# Reshaping a minibinder against a Cellulomonas deaminase-reductase domain protein

The target is a bacterial bifunctional deaminase-reductase C-terminal domain-containing protein from Cellulomonas, possibly just one domain of it.

Target sequence: MRTTVATVYASLDGVVDHPEKWSLPYFNEQAAAYQTDLLSRSDVLLQGRRTYEGFAPYWSTPSDDAYNDRMYEIPKVLISRTLTEGTWHNTTTVTDDPVAAVEKLRVDGDGHVLTYGFGSIAYALAEAGLLDEVHVWVHPVLARTAGPEDLMFSPGDQLVRFAHAGATTLDTGVTILRLVAEPRA

Starting binder, 91 residues: QEDEVIDEVLEIVDELLDKIETGEDVDAEDVFEKIKEILKRADVDGSDLFQKLKKFVDDKKDEDDLDDDDKELLKQLLRRLRFALLINLKQ

The two are predicted to dock like this:
């Protein structure tokens, strides 16, 4: 069965949206290696519209680089009610039941179902018990300029608990926490 | 605003990568000026990747042509910068 993994950048004050405003100074060879390893272990990218549209132009053709070739070739599952046909190579679009789609994706293979960020898709998976791991990149920065909509916050009435499975410290001061979902009752 | 700046930097990076990968003659002065533009727009002087690009420029600025080892190093740095920009922007 596949493991569903979310990898997300966070500021110290919990900002997860628009990480380009504060994250670039902290991205080094260790960061690149970590992201590369995650991608290399992944069978499927699971993306919402924003990430899909941001990535698609930049990996629209194969390159003579094994890394960029993997991003081009990896199967993409686009979760969107508004973008109903994705044209990026190897895309399947899901417009209705993202939880059912992820349940099917998890049955096959041994690699990851990988999603970048922690927004509405990651919360929906966590609530359904379908988010197995979160890799949280804690950046030593107070972003402060973000509005409340940029926070890793979603209102709800149930806790979702994770166990600590390890931490990786980068020379830039980032700590990547590997968190594994606890079983639901 | 930041999205537009980073998209412009990605276009410069992709142009340089295309020249290197197609085997075109690469004008060292042109490469130097484009890398300086990348560094200025990104405003990330402390970053390991940008420091390596600055060092590449400083080491090569007086040379007429880039040799195959120089082109390979530059290609590796640009691919890593490209990945960094994309993964940091497009979450």
């Amino acid at each position: 069965m596949r493991t569903t993994v979310a990898t997300v950048y966070a500021s110290l004050d919990g900002v997860v949206d628009h990480p380009e405003k504060w994250s670039l100074p902290y991205f080094n060879e260790q960061a690149a290696a970590y992201q590369t390893d995650l991608l290399s272990r992944s069978d499927v990218l699971l993306q919402g519209r924003r990430t899909y549209e941001g990535f698609a132009p930049y990996w629209s053709t194969p390159s003579d680089d094994a890394y960029n070739d993997r991003m081009y070739e990896i199967p993409k599952v686009l979760i969107s009610r508004t973008l109903t046909e994705g044209t990026w190579h190897n895309t399947t679009t899901v417009t209705d039941d993202p939880v059912a789609a992820v349940e099917k994706l998890r049955v096959d293979g041994d690699g990851h179902v990988l999603t970048y960020g922690f927004g509405s898709i990651a919360y929906a998976l966590a609530e359904a018990g379908l988010l197995d791991e979160v890799h949280v990149w804690v950046h030593p920065v107070l972003a402060r300029t973000a509005g409340p909509e940029d926070l890793m916050f979603s209102p709800g009435d149930q806790l979702v608990r994770f166990a600590h499975a390890g931490a990786t410290t980068l020379d830039t001061g980032v700590t990547i926490l590997r968190l594994v979902a606890e079983p639901r009752a | 605003q930041e999205d537009e700046v980073i998209d412009e930097v990605l276009e410069i990076v992709d142009e340089l990568l295309d020249k290197i990968e197609t085997g075109e003659d690469v004008d060292a002065e042109d490469v130097f000026e484009k890398i300086k533009e990348i560094l200025k727009r990104a405003d990330v002087d402390g970053s390991d990747l940008f420091q390596k690009l600055k060092k590449f420029v400083d080491d090569k600025k007086d040379e007429d042509d880039l040799d195959d080892d120089d082109k390979e190093l530059l290609k590796q740095l640009l691919r890593r910068l490209r990945f960094a920009l994309l993964i940091n922007l497009k979450q």

The site is rich in aromatic side chains, including target Y9, F27, F55, Y58, W59, Y67 and Y116. Target L24 and P25 add nonpolar surface, while E20, E29 and D65 bring negative charge. The binder meets this site mainly with its fourth helix and terminal residue, supported by helix 1, helix 3 and the loop before helix 3.

All structures and binding effects here are computed predictions, and none was measured in an experiment. Each candidate makes one or more swaps in the reference, the best design so far, and is compared with it. Swaps are always in the binder, and target residues are labelled as such.

1. N88D changes a helix 4 asparagine that touches target Y9 and L24, hydrogen bonds to target S23 and shares a backbone hydrogen bond with target E20. The swap is predicted to weaken binding and is dropped. The model cannot place this candidate reliably, so its contacts are unknown. Aspartate is about the size of asparagine, which suggests that the trouble is a negative charge near target E20.

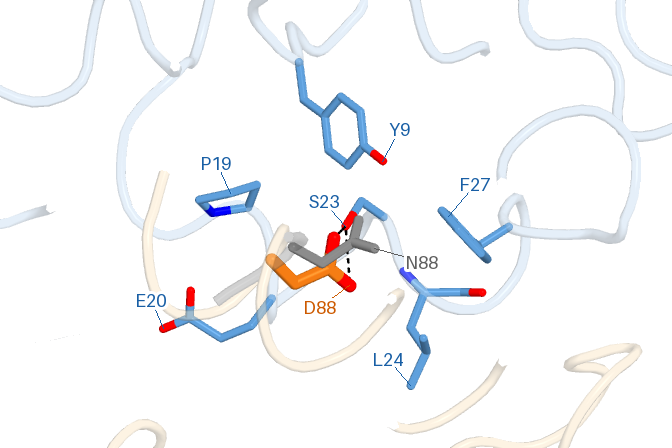
N88D, with the old side chain in gray, the new one in orange and target residues, including Y9, E20, S23 and L24, in blue. In every panel, a dashed line is a polar contact in that particular model; the text counts only contacts that most of the models share.

2. D7I+Q91Y replaces a helix 1 aspartate that hydrogen bonds to target Y58, and the terminal glutamine, which bonds to the backbone of target Y9 and touches target Y9 and Y116. Predicted binding is about the same, so the reference stays. Y91 bonds to the backbone of target T7 and spreads over target T7, V8, Y9, P19 and Y116, while I7 only grazes target Y58. Gains and losses may cancel.

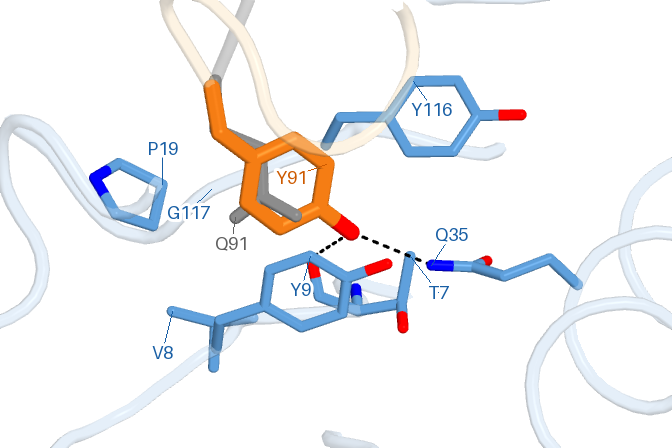
Q91Y with target T7, V8, Y9, P19 and Y116.

3. N88W puts the largest side chain in place of the asparagine beside target Y9, E20, S23 and L24. It is predicted to destabilize the complex and is not kept. No trustworthy binding arrangement emerges, but a plausible explanation is that the position has too little room for an indole ring.

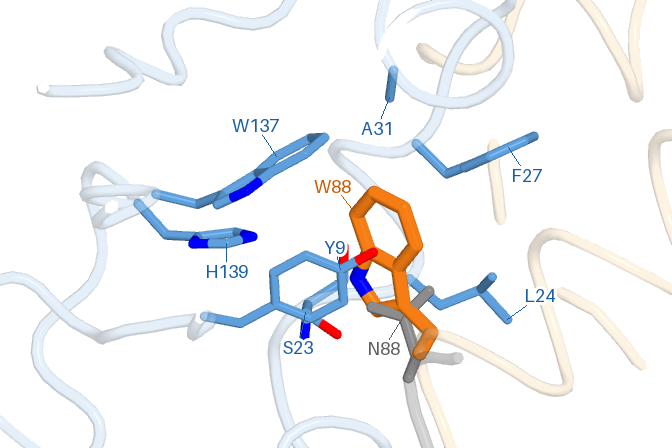
N88W with target Y9, S23, L24, F27 and W137.

4. K90Y alters the end of helix 4, where lysine rests against target G54 and F55 and its backbone hydrogen bonds to target T51. This swap is predicted to strengthen binding, and the candidate becomes the reference. Y90 lies against target R50, T51, G54 and F55. A flat, neutral ring probably covers this patch better than lysine and avoids placing a positive charge near target R50. Elsewhere, binder F50 reaches target L24, while binder D7 and R82 lose their hydrogen bonds to target Y58.

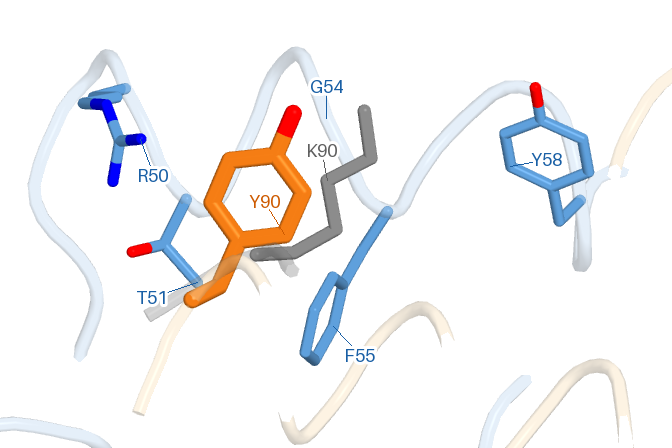
K90Y with target R50, T51, G54 and F55.

5. F50W enlarges the helix 3 phenylalanine that now touches target L24. The change is predicted to be harmless but brings no gain, and F50 stays. W50 makes no lasting contact with the target, which suggests that the contact from this position contributes little.

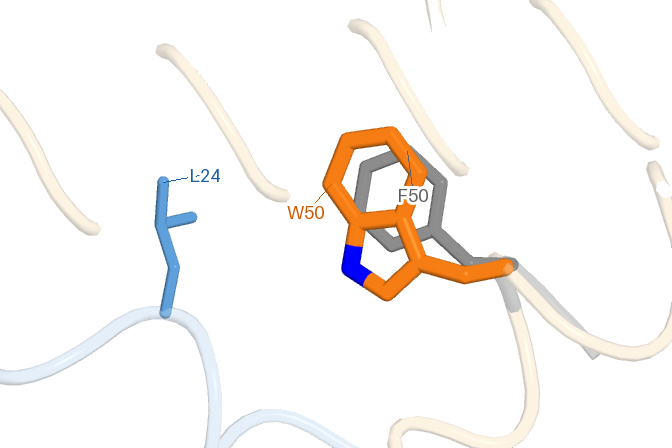
F50W with target L24.

6. S47I+L49V changes a loop serine that brushes target P25 and F27, and a helix 3 leucine that leans on target F27. The pair is predicted to leave binding essentially unchanged and is not carried forward. I47 picks up target L24, while the shorter V49 loses steady contact with the target. This may be an even trade of nonpolar surface.

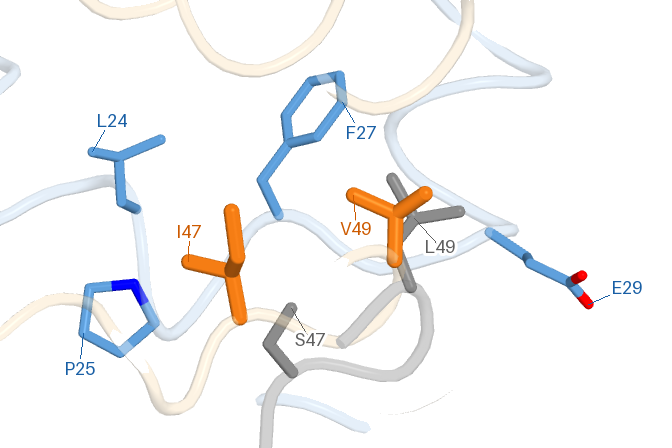
S47I+L49V with target L24, P25, F27 and E29.

7. L85D puts an acid in place of the helix 4 leucine that sits against target L24. The swap is predicted to destabilize the complex severely, so L85 remains. The candidate has no dependable modelled position on the target. The likely cost is that a leucine-to-leucine contact gives way to a charged group that prefers water, with acidic target E20 nearby.

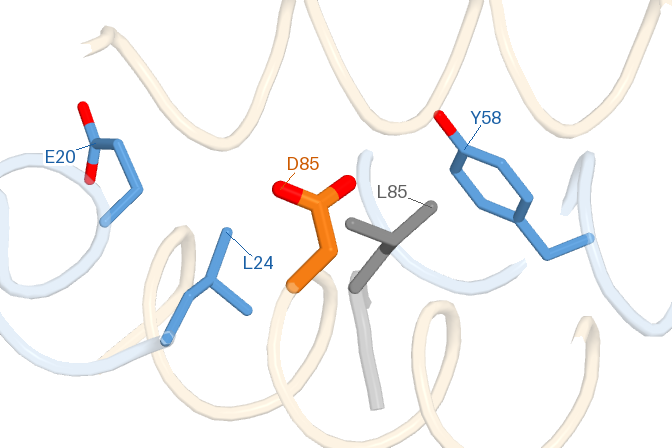
L85D with target E20, L24 and Y58.

8. D48Y+R82F makes two charged residues aromatic. In helix 3, D48 touches target N28 and lies near the like charge of target E29, while in helix 4, R82 rests on target Y58. Together the swaps are predicted to diminish binding sharply, and both are discarded. The modelled complex is too uncertain to give contacts or show which swap is responsible.

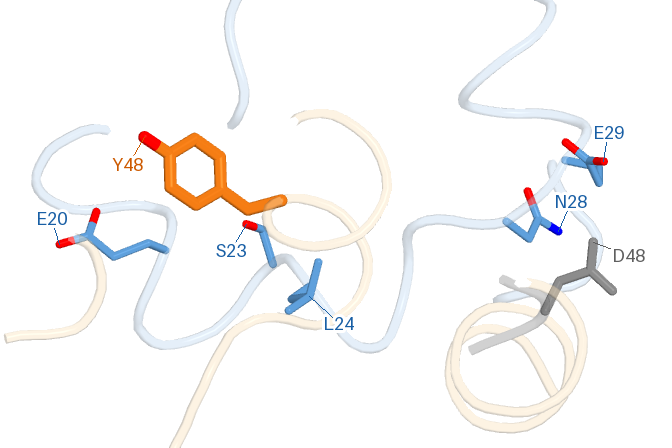
D48Y, with the candidate laid onto the earlier design's pose, near target L24, N28 and E29.

9. N88S shortens the asparagine, which in this reference touches target S23 and L24 and hydrogen bonds to target S23 and, backbone to backbone, E20. The swap is predicted to boost binding greatly, giving a new reference. S88 sits against target E20. Nearby, binder I87 gains contact with target F55, and binder Q91 reaches target G117 and shifts its hydrogen bond from the backbone of target T7 to that of Y9. Given the results with aspartate and tryptophan, a small, neutral residue probably lets the end of the helix settle better.

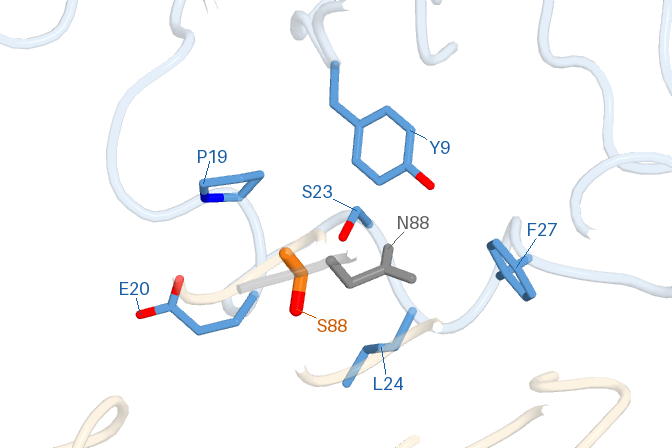
N88S with target Y9, E20, S23 and L24.

10. D14L+K52E replaces a helix 1 aspartate touching target Y58 and reverses the charge of a helix 3 lysine just within reach of target E29. This candidate is predicted to be very harmful to binding and is set aside. L14 still touches target Y58, but E52 now puts a negative charge beside target E29, and binder R82, L86 and Y90 each lose some packing. Repulsion is a reasonable suspect, although neither swap is tested alone.

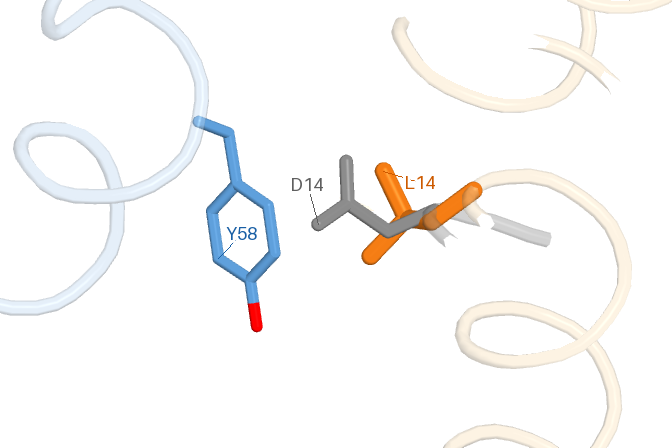
D14L with target Y58.

11. E2N+I87F changes a helix 1 glutamate touching target K21 and a helix 4 isoleucine nestled among target Y9, F55 and Y116. The pair is predicted to stabilize the complex, and both swaps enter the reference. N2 stays against target K21, while F87 keeps the isoleucine's partners and adds target Q35. Binder R80 and M83's predecessor F83 also reach target A32. The larger ring may fill this aromatic pocket better, though its effect cannot be separated from that of E2N.

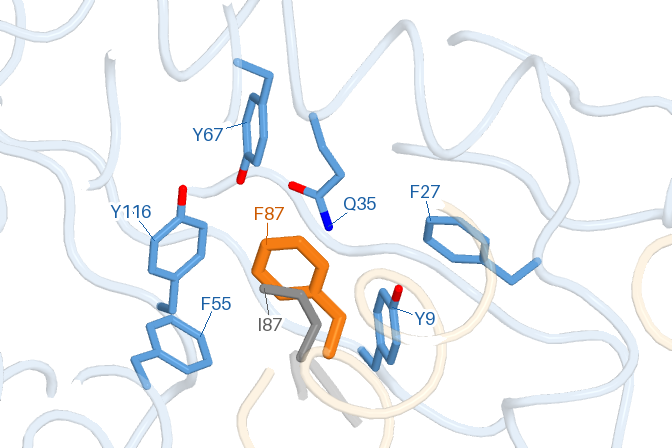
I87F with target Y9, Q35, F55 and Y116.

12. D3K+R82K reverses a helix 1 charge that sits against acidic target E20 and replaces the arginine lying on target Y58. The predicted effect is neutral, and the reference holds. K3 only skims target E20, while K82 touches target Y58 and W59 and bonds to the Y58 backbone. Removing the like-charge pairing may be worth little because the new lysine hardly engages the acid.

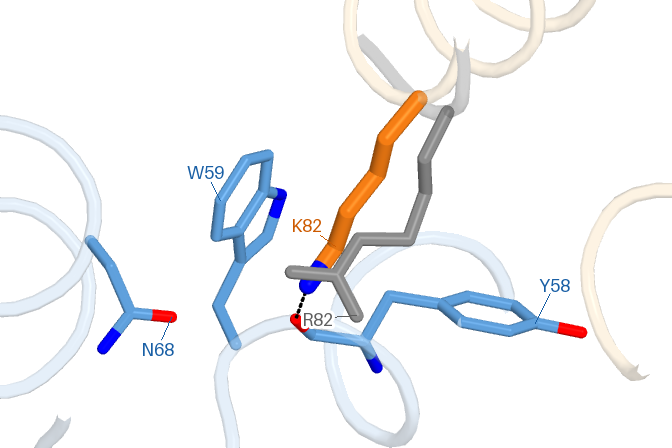
R82K with target Y58, W59 and N68.

13. L49Q+F50W+Q91W combines two helix 3 swaps with one at the terminus. At this stage L49 grazes target F27, F50 has no stable target contact, and Q91 lies along target T7, V8 and Y9, hydrogen bonding to target T7, Y9 and Q35. The combination is predicted to weaken binding greatly and is dropped. Q49 touches target F27, W50 stays unengaged, and W91 covers target T7, V8, Y9, Q35 and Y116 but bonds only to the T7 backbone. Binder F87 loses target Y9. Lost hydrogen bonds and crowding by W91 could be responsible, as could a polar Q49 against an aromatic ring.

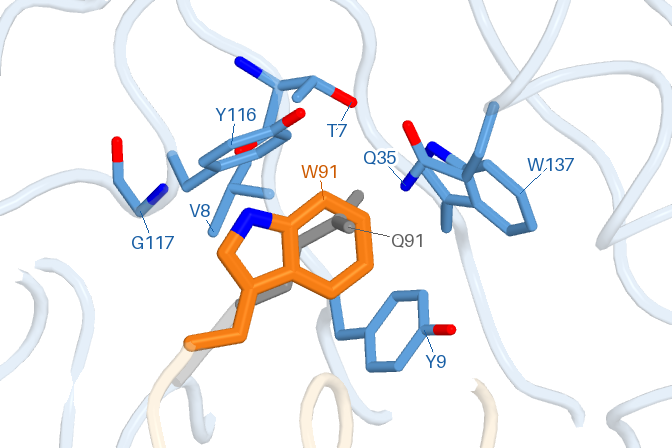
Q91W with target T7, V8, Y9, Q35 and Y116.

14. E21Q+R79T neutralizes a helix 1 glutamate with no regular target partner and a helix 4 arginine that forms a salt bridge with target D64. The swaps are predicted to diminish binding, so neither is kept. Q21 remains unengaged, and T79 touches target D65 but cannot pair with its charge. Losing a positive residue beside this acidic loop is the likelier cause, though it is not isolated.

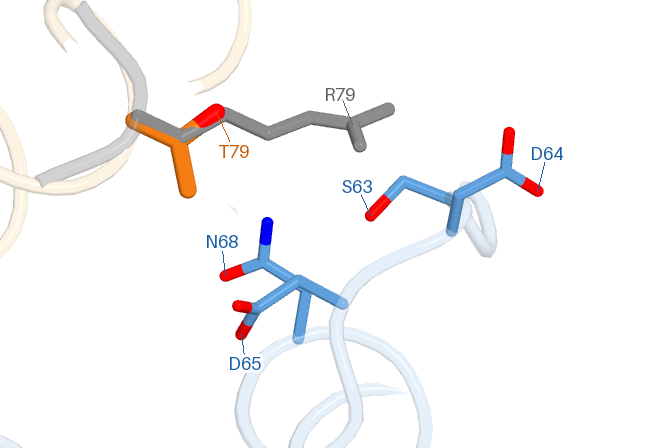
R79T with target S63, D64, D65 and N68.

15. E21Q+S47N+S88I changes that same glutamate, the loop serine that lightly contacts target P25, and S88, which touches target E20 and L24 and shares a backbone hydrogen bond with E20. The set is predicted to destabilize the complex badly, and the reference is unchanged. The binder's placement is too doubtful for contacts to be read. A bulky, branched isoleucine would fit the idea that position 88 is cramped, but the other swaps may contribute.

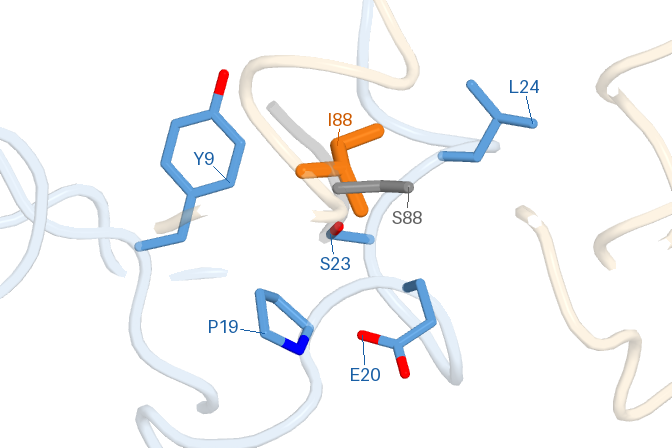
S88I with target Y9, P19, E20, S23 and L24.

16. L10A+S47M+L86Y alters a helix 1 leucine touching target Y58, the serine beside target P25, and a helix 4 leucine set against target F55, Y58 and W59. These swaps are predicted to be strongly harmful and are discarded. A10 no longer holds onto the target, M47 merely brushes target E20, and Y86 keeps only target W59. Binder N2 and D3 lose their contacts too. Helix 1 may have lost an anchor, and tyrosine may be too large for position 86.

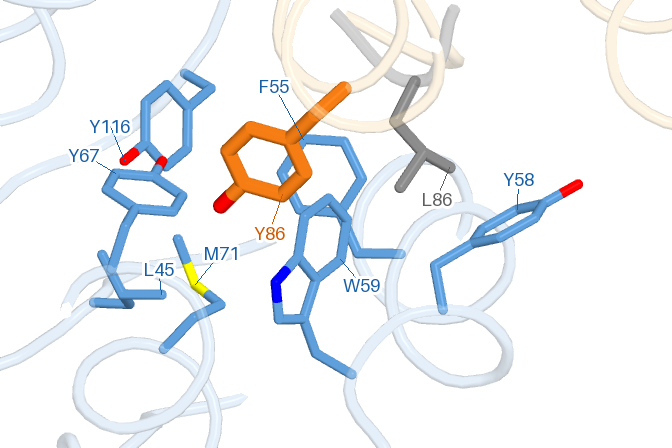
L86Y with target F55, Y58, W59 and Y67.

17. L49V+F83M+L86T changes the leucine grazing target F27, a helix 4 phenylalanine touching target F27, A32, Q35 and Y67, and the leucine against target F55, Y58 and W59. The trio is predicted to strengthen binding and joins the reference. V49 still grazes target F27, M83 keeps the phenylalanine's partners, and T86 touches target F55 and W59. Binder R82 gains a hydrogen bond to the backbone of target Y58, and binder R79 trades its salt bridge with target D64 for contact with D65. A flexible methionine and a smaller threonine may help the helix seat, but the contacts do not clearly explain the gain or single out a swap.

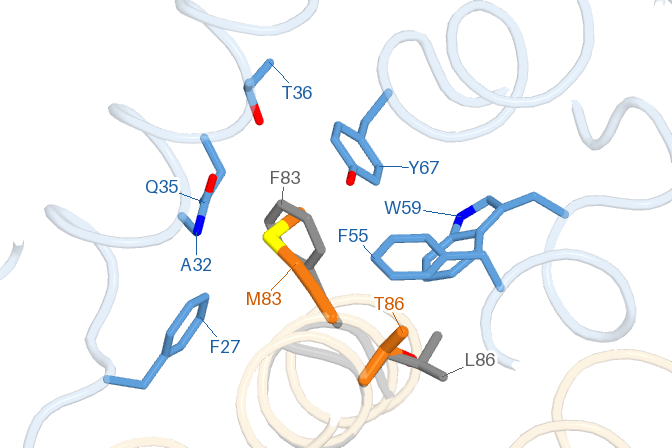
F83M+L86T with target F27, A32, Q35, F55, W59 and Y67.

The best design overall is candidate 17, which carries E2N+L49V+F83M+L86T+I87F+N88S+K90Y. It is predicted to bind far more strongly than the starting binder, and its interface is modelled with confidence.

Final sequence: QNDEVIDEVLEIVDELLDKIETGEDVDAEDVFEKIKEILKRADVDGSDVFQKLKKFVDDKKDEDDLDDDDKELLKQLLRRLRMALTFSLYQ

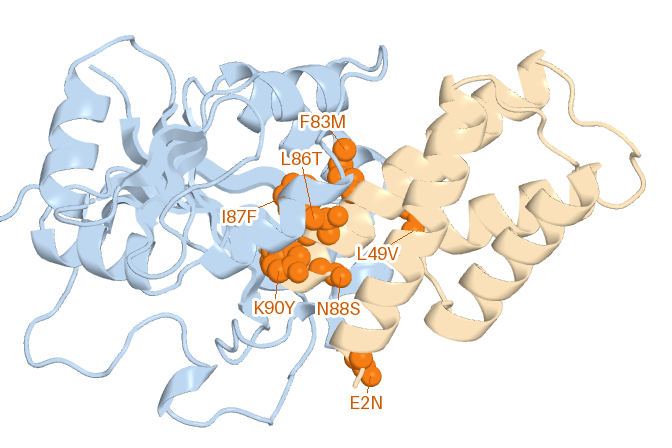
The whole final complex, with the target in pale blue, the binder in pale orange and side chains that differ from the start as orange spheres.

For this target, the predictions favor an interface carried by binder positions 79 to 91. The clearest preferences, each shown by a single swap, are a small, neutral serine at 88, tyrosine over lysine at 90, and a nonpolar leucine kept at 85 against target L24. Combined swaps lend less direct support to phenylalanine at 87 in the aromatic pocket, methionine at 83 and a compact threonine at 86. Glutamine at 91 supplies hydrogen bonds to the target strand from T7 to Y9, though tyrosine appears tolerated.

Around that core, the favored design keeps positive residues at 52, 79 and 80 facing target E29 and the acidic D64–D65 loop, and holds binder L10, D14 and R82 against target Y58. Positions 47, 49 and 50 accept some nonpolar swaps with little predicted change.

The predictions argue against an acid at 85 or 88, and against bulk at 88. With less certainty, because these came alongside other swaps, they also disfavor an acid at 52, losing the charge at 79, alanine at 10, tyrosine at 86, tryptophan at 91, and aromatic rings at 48 and 82 together.